The target is the ribonuclease P protein component from Flavobacteriales.

Target sequence: MQNFKYPKEEKLKKTNEIALLFEKGKWRTCENLRIILLKDKPSLPIESSKFGVSVSKRYFKKAVHRNRVKRLLRECYRLHKDLYKESFGEKTLAMLFWVSPEMPQKFQDVEVQFIRLCQSQKK

Starting nanobody (VHH), numbered sequentially along the chain: QLQLVESGGGLVQAGGSLRLSCTASGSPYLMGWFRQGPGKEREFVASIFVDSGTIYYVDSVKGRFTISRDNAKNTLYLQMNSLKSEDTAVYYCAAASLSPREIITHWGKGTRVTVSS

Co-folded model of the target and the binder:
Amino acid sequence: MQNFKYPKEEKLKKTNEIALLFEKGKWRTCENLRIILLKDKPSLPIESSKFGVSVSKRYFKKAVHRNRVKRLLRECYRLHKDLYKESFGEKTLAMLFWVSPEMPQKFQDVEVQFIRLCQSQKK
Amino acid sequence: QLQLVESGGGLVQAGGSLRLSCTASGSPYLMGWFRQGPGKEREFVASIFVDSGTIYYVDSVKGRFTISRDNAKNTLYLQMNSLKSEDTAVYYCAAASLSPREIITHWGKGTRVTVSS
């Protein structure tokens, strides 16, 4: 069975992980999605994958709207974790952003962009 | 376009204090301080997420340094207390901005802090 969970252990929280991401991460873009991501490597090992999401108050003033968009972003990760790992690697630190004032009308509006973001990493 | 203007560096005796400032001209979502000591690689010092106020410090400065932000002015502060000679470095303000087309991490020119023993 496929694992569609987003457990606490995969949530990006630790100070040193945020710091590494901020300093050494690489940005990728696709439509309304932005991701900053750091891959595991011998000089900078990452013990386990961590994923976080962010939506700025500059795009949505109300917390209920920001929380809705955050849930859609997390759902993309949960449902497409295998594609995500195939595209970005098995061990990564990442933060995914929605960078538009336009509220997605349905999950598929975000999902298509997430899949495209992942697929842009093809060889 | 986001621009970063740093100030507050200088010469101080060990045990002393300095306060660094960094004013951003745009709307960053993440701001922080990095430093580069003589002959060393640049290292993380502290950061703050603008919207949530979540703060992170490197272990070597916890309890001595305090990061804060003036929300109205987009100004980041680093209060440095109980300074040690190993804190001698060029301190860089850094910010990540979100634009419609790309995300950019911006760096200031740096401000020099020298801690004499």
């Amino acid at each position: 069975m496929q694992n569609f969970k987003y457990p606490k252990e995969e949530k990006l929280k630790k100070t040193n992980e945020i710091a590494l991401l901020f300093e050494k991460g690489k940005w990728r873009t696709c439509e309304n999605l932005r991701i900053i991501l750091l891959k595991d490597k011998p000089s900078l090992p990452i013990e386990s994958s961590k994923f976080g999401v962010s939506v700025s108050k500059r795009y949505f003033k109300k917390a209920v709207h920001r929380n809705r968009v955050k849930r859609l972003l997390r759902e993309c990760y949960r449902l497409h974790k295998d594609l995500y790992k195939e595209s970005f690697g098995e061990k990564t630190l990442a933060m995914l952003f929605w960078v538009s004032p336009e509220m997605p009308q349905k999950f598929q509006d975000v999902e298509v962009q997430f899949i495209r973001l992942c697929q842009s990493q093809k060889k | 376009q986001l621009q970063l203007v740093e100030s507050g560096g200088g010469l101080v005796q060990a045990g002393g204090s300095l306060r660094l400032s960094c004013t951003a001209s745009g709307s960053p979502y993440l701001m922080g301080w990095f430093r580069q000591g003589p002959g060393k690689e640049r290292e993380f010092v502290a950061s703050i997420f603008v919207d949530s106020g979540t703060i992170y410090y490197v272990d070597s400065v916890k309890g001595r340094f305090t990061i804060s932000r003036d929300n109205a002015k987009n100004t980041l502060y680093l209060q440095m207390n109980s300074l040690k000679s190993e804190d001698t470095a060029v301190y860089y303000c850094a910010a990540a901005s979100l634009s419609p087309r790309e995300i950019i991490t911006h760096w200031g020119k740096g401000t020099r802090v020298t801690v004499s023993s």

Every structure and binding outcome described here is computed, and none comes from a measurement.

Step 1 is I103->A, at a binder residue that rests against target W27. With the starting sequence as the baseline, the substitution greatly raises predicted affinity. A103 still touches W27 and also meets target R34. Elsewhere, binder R42 reaches target E23, binder L98 reaches W27, and the backbone of binder D51 hydrogen-bonds to target K57. The smaller side chain probably lets the loop settle closer to the target. This variant becomes the parent sequence, the design on which further substitutions are made.

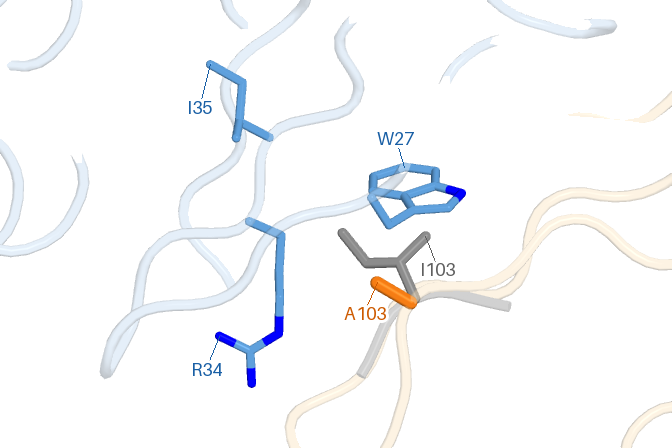
I103->A beside target W27, R34 and I35, with the old side chain in gray, the new one in orange and target residues in blue. These views use one predicted model apiece and draw its polar contacts as dashes; the text goes by what most predictions agree on, which may be fewer bonds.

Step 2 concerns binder Y29, which hydrogen-bonds to target S54 and lies against target F97. Consider Y29->K: relative to the parent sequence, predicted affinity is sharply lowered. The variant cannot be placed reliably on the target, so its contacts are unknown. A flexible, charged lysine presumably cannot replace a ring that offers both a nonpolar face and a hydroxyl. Y29 stays.

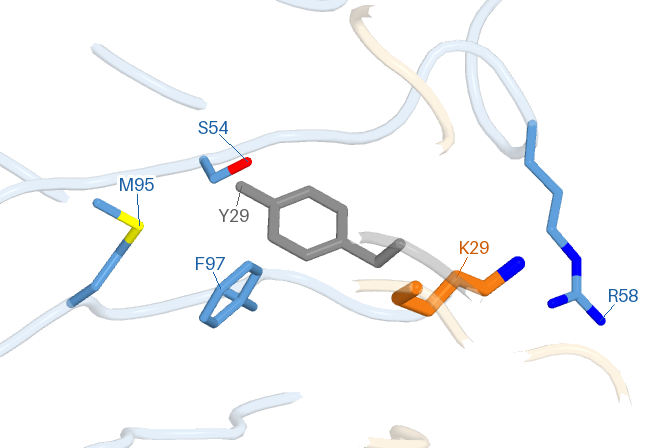
Y29->K with target S54, R58, M95 and F97.

Step 3 is I104->S, where the isoleucine only grazes target W27. The binder bearing it is predicted to engage the target more tightly than the parent sequence does. S104 is just as peripheral, but the backbones of binder S99 and E102 gain hydrogen bonds to target R34, while binder L98 leaves R34 and binder A103 leaves W27. The benefit may therefore be indirect, through the shape of the loop. S104 is carried forward.

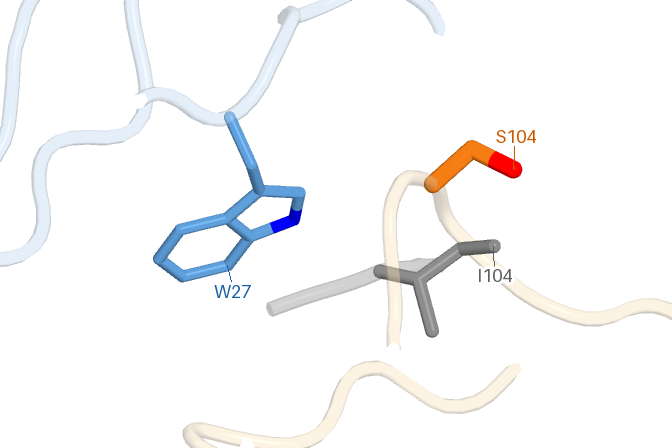
I104->S near target W27.

Step 4 is S27->W, at a serine whose backbone hydrogen-bonds to target R58. The computed verdict is a binder roughly equivalent to the parent sequence. The new indole leans on R58 in place of that bond. Contacts with target R34 are reshuffled, binder P100 meets target Y59, and binder T105 loses a hydrogen bond to the backbone of target F22. Gains and losses appear to cancel, and the serine stays.

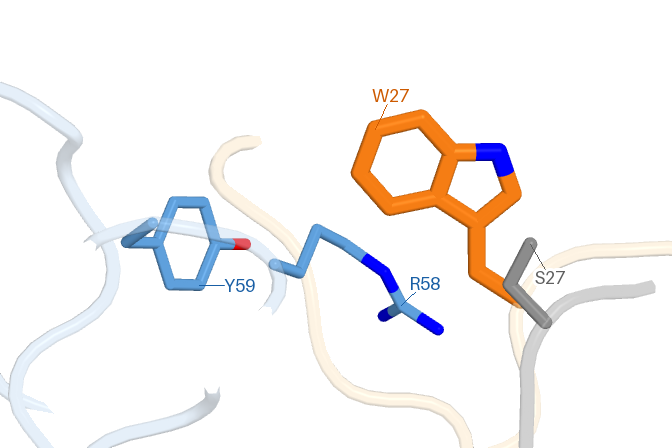
Binder S27->W beside target R58 and Y59.

Step 5 is Y56->L, replacing a ring that covers the helical target residues T15 and I18. The variant's affinity is estimated to be lower than that of the parent sequence. L56 touches I18 but not T15, and the backbone bond from binder S27 to target R58 disappears. Losing T15 may account for part of the cost. The substitution is not kept.

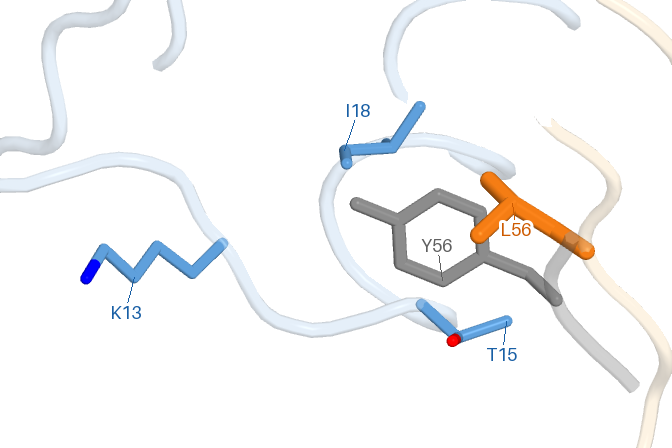
Y56->L with target K13, T15 and I18.

Step 6 is D51->S. The aspartate sits against target S56 and K57 and forms hydrogen bonds with both. The predicted effect of the substitution is to weaken binding relative to the parent sequence. S51 keeps only a hydrogen bond to the K57 backbone, and binder L98 and E102 lose their backbone bonds to target R34, although other contacts form with R34 and target W27. Either the local loss or the more distant rearrangement could be responsible. D51 stays.

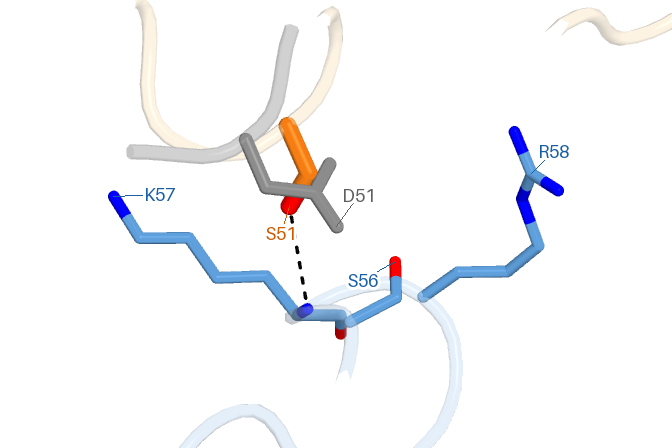
D51->S beside target S56, K57 and R58.

Step 7 is A96->I, at an alanine that scarcely reaches target F22 and W27. With the parent sequence as the baseline, the substitution raises predicted affinity. I96 presses against both rings, probably filling a nonpolar gap that a methyl group leaves open. The backbones of binder L98 and P100 also gain hydrogen bonds to target R58 and R34, respectively, while a few contacts lapse, including that of binder F49 with target M95. I96 joins the parent sequence.

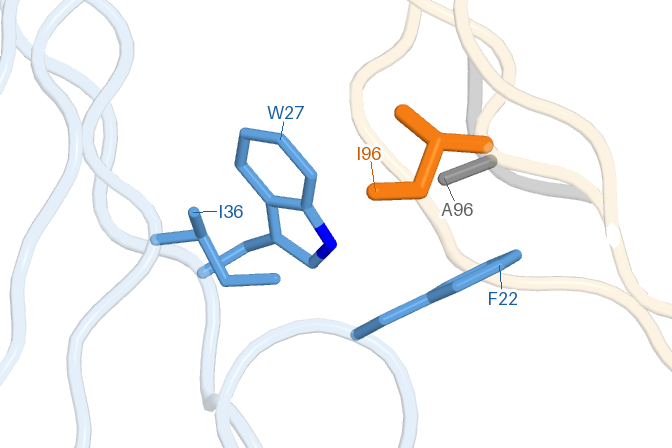
A96->I with target F22, W27 and I36.

Step 8 returns to binder D51, still hydrogen-bonded to target S56 and K57. Consider D51->S with I96 now present: relative to the parent sequence, predicted affinity is neither clearly raised nor lowered. S51 makes little contact with either residue, but binder S27 regains its backbone bond to target R58 and binder Y29 meets S56. These gains may compensate, which suggests that the value of the aspartate depends on the rest of the interface. D51 is retained.

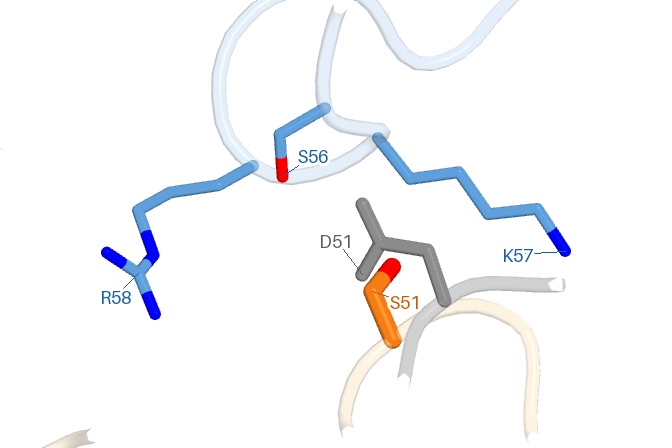
D51->S near target S56, K57 and R58.

Step 9 is S104->W, at a serine on the fringe of target W27. The binder bearing it is expected to engage the target less tightly than the parent sequence does. Despite its size, W104 hardly touches W27, and no other contact changes. The contacts do not explain the loss, and S104 stays.

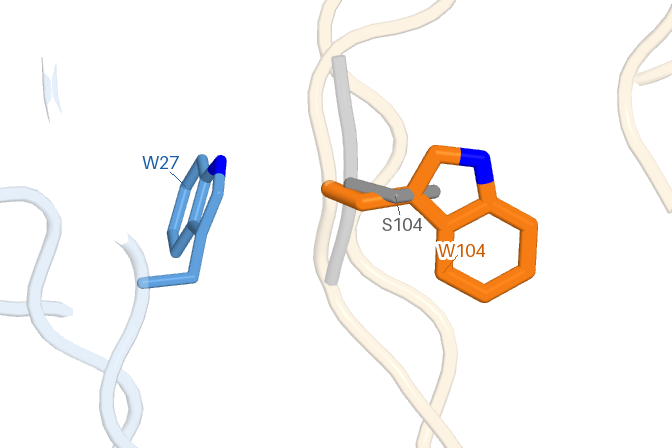
S104->W near target W27.

Step 10 is L98->G. The leucine nestles among target W27, F97 and V99, and its backbone hydrogen-bonds to target R58. The computed verdict is a severely impaired binder compared with the parent sequence. G98 offers only a backbone bond to target R34. Some contacts form elsewhere, but binder Y29 loses its bond to target S54, and binder R42 leaves target E23. Glycine probably both empties a hydrophobic site and loosens the loop, allowing the pose to shift. L98 is retained.

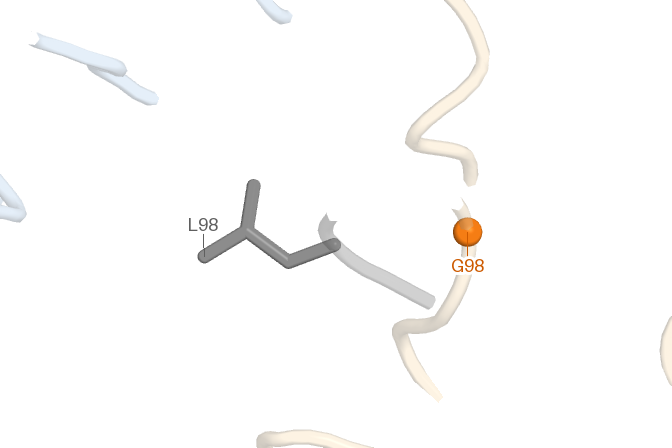
L98->G, with the previous binder superimposed on the new pose and no target residue close enough to be drawn.

Step 11 is A103->W, at an alanine touching target W27 and R34. The variant's affinity is estimated to fall below that of the parent sequence. W103 keeps both partners, reaches target T29 and adds a backbone bond to W27. However, hydrogen bonds from binder L98 to target R58 and from binder T105 to W27 are lost. Bulk here seems to gain local contact at the expense of how the whole loop sits. A103 stays.

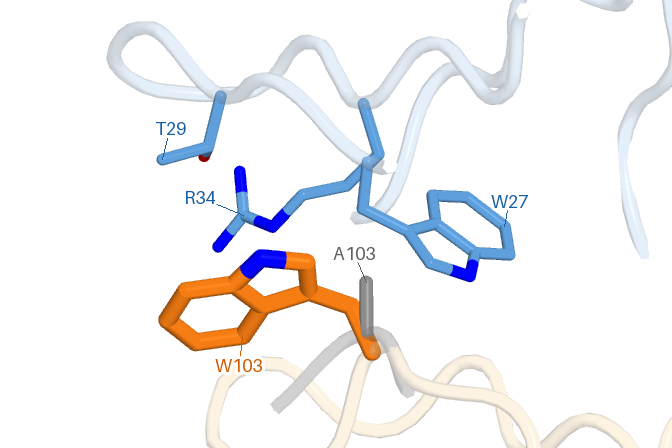
A103->W with target W27, T29 and R34.

Step 12 is S104->L, again at the serine that skims target W27. In the prediction, the substitution leaves binding about where it is in the parent sequence. L104 is equally marginal to the interface. Because leucine is tolerated, hydrophobicity alone is unlikely to explain the poorer showing of isoleucine and tryptophan here. The parent sequence is unchanged.

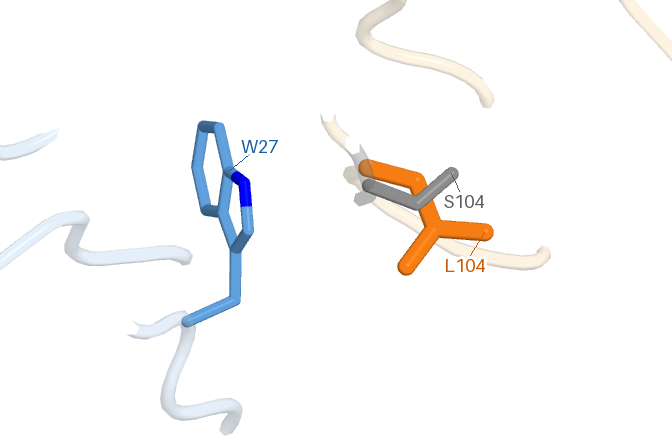
S104->L near target W27.

Step 13 is S99->W, at a serine only loosely adjacent to target R34, R58, Y59 and V99. Measured against the parent sequence in the model, the substitution keeps predicted affinity near baseline. W99 spreads over target S56, R58 and Y59, and binder R101 gains a backbone bond to R34, but binder D51, L98 and P100 lose backbone bonds to the target. The added packing apparently just offsets the disturbance. S99 stays.

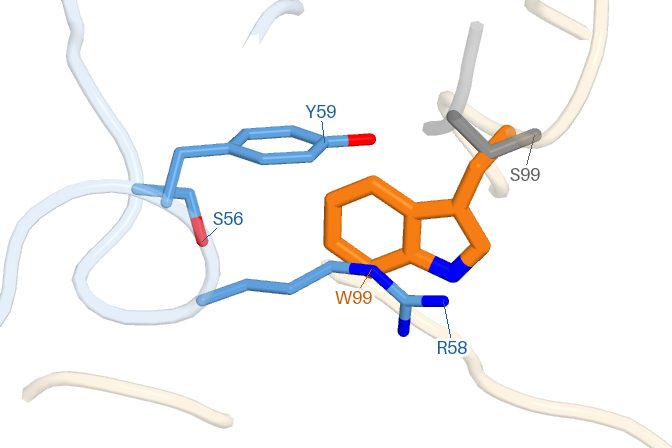
S99->W with target S56, R58 and Y59.

Step 14 concerns binder Y56, which lies over target T15 and I18. Consider Y56->A: relative to the parent sequence, predicted affinity is raised. A56 touches only T15, and packing is also lost between binder S47, F49 and D51 and target F22, I18 and S56, respectively. These losses do not explain the gain. One reading consistent with the leucine variant is that contact with T15 matters more than contact with I18, and that alanine provides it with less crowding than tyrosine. A56 is carried forward.

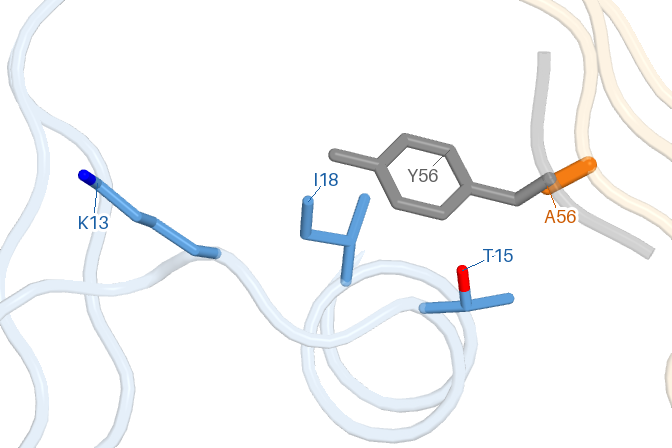
Y56->A with target K13, T15 and I18.

Step 15 is S104->T, where the serine still makes only a glancing contact with target W27. The binder bearing it is modelled as engaging the target about as tightly as the parent sequence does. T104 likewise just brushes W27, so its extra methyl group seems to find nothing to bind. S104 is retained.

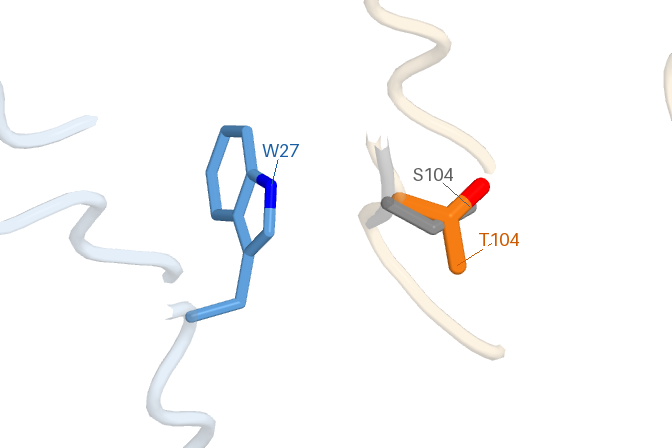
S104->T near target W27.

Step 16 is A103->Y, at the alanine lying against target W27 and R34. The computed verdict is an impaired binder relative to the parent sequence. Y103 touches R34 and target T29 but gives up W27. Together with the isoleucine and tryptophan results, this suggests that the site has room for little more than a small side chain. A103 stays.

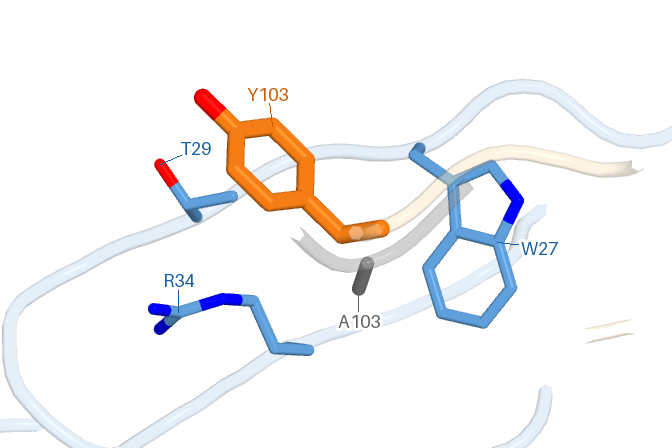
A103->Y with target W27, T29 and R34.

Step 17 is L98->V. In the current parent sequence, the leucine contacts target W27 and F97 and makes a backbone hydrogen bond to target Y59. The variant's affinity is estimated to be close to that of the parent sequence. V98 lacks the Y59 bond but holds both aromatic partners and adds target R34. Set beside the glycine result, this implies that nonpolar packing here matters more than the exact length of the side chain. L98 is retained.

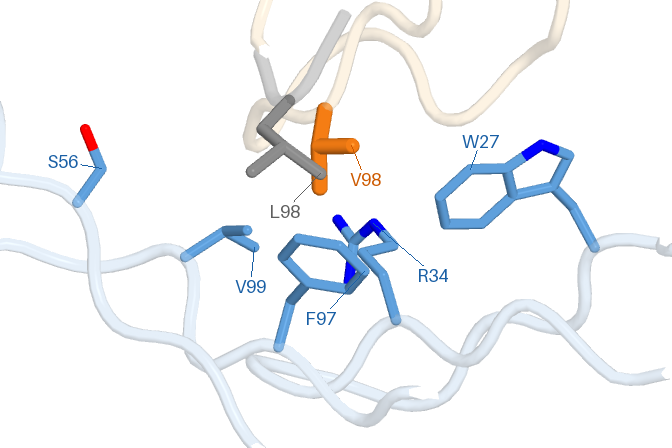
L98->V among target W27, R34, S56, F97 and V99.

Step 18 is A95->V, at an alanine almost out of reach of target F22. The predicted effect is to leave binding much as it is in the parent sequence. V95 still makes little contact with F22. Binder D51 regains packing with target S56, and binder L98 trades its bond to target Y59 for contact with target R34. Unlike its neighbor at 96, this position seems poorly placed to turn added volume into packing. A95 stays.

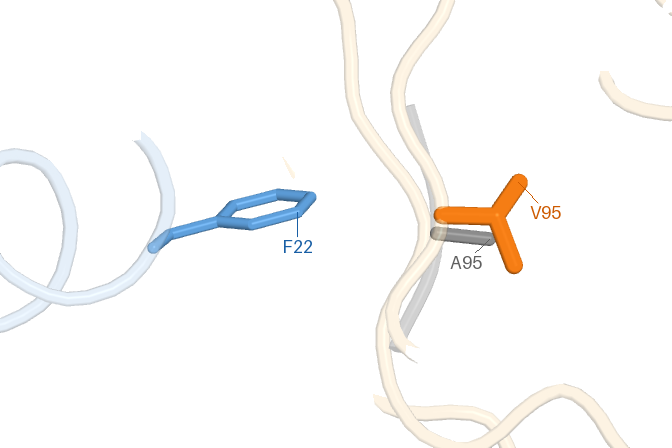
A95->V near target F22.

Step 19 is S99->E, at a serine on the edge of target R58 and Y59. With the parent sequence as the reference, the substitution keeps predicted affinity near baseline. E99 forms a salt bridge with R58, while binder D51 loses its hydrogen bond to target S56. The two changes may cancel, and a salt bridge often yields little once the cost of desolvating its charges is paid. The substitution is not kept.

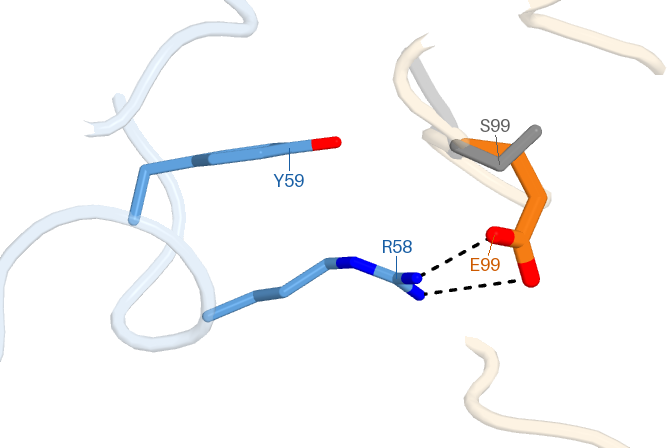
S99->E beside target R58 and Y59.

The best design of the series is Y56->A + A96->I + I103->A + I104->S. It is predicted to bind far better than the starting nanobody, and its interface is modelled with confidence.

Final sequence: QLQLVESGGGLVQAGGSLRLSCTASGSPYLMGWFRQGPGKEREFVASIFVDSGTIAYVDSVKGRFTISRDNAKNTLYLQMNSLKSEDTAVYYCAAISLSPREASTHWGKGTRVTVSS

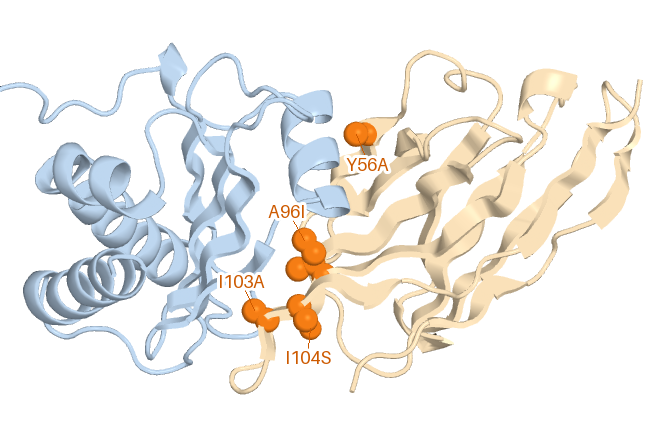
The whole final complex, with the target in pale blue, the binder in pale orange and the side chains that differ from the start as orange spheres.

The predictions favor a binder that covers the target's aromatic residues F22, W27 and F97 with well-fitted nonpolar side chains. Binder position 96 does better with isoleucine, which spans F22 and W27, than with alanine. Position 98 needs an aliphatic side chain such as leucine or valine against W27 and F97, and position 29 suits a tyrosine that rests on F97 and hydrogen-bonds to target S54. Binder L30, F34, A94 and T105 complete the cover of F22, and binder R42 forms a salt bridge with target E23, although none of these is varied here. Aspartate is the safer choice at binder position 51, where it bonds to target S56 and K57, but its advantage over serine depends on the background.

Beside this core, the predictions favor alanine at binder positions 103 and 56. Position 104 accepts serine, threonine or leucine, and the larger or charged side chains tried at binder positions 27, 95 and 99 bring no net gain. The choices to avoid are lysine at 29, glycine at 98, bulky residues at 103, leucine at 56, and isoleucine or tryptophan at 104. Against this target, an added contact seems to improve predicted binding only when the surrounding loops remain well seated.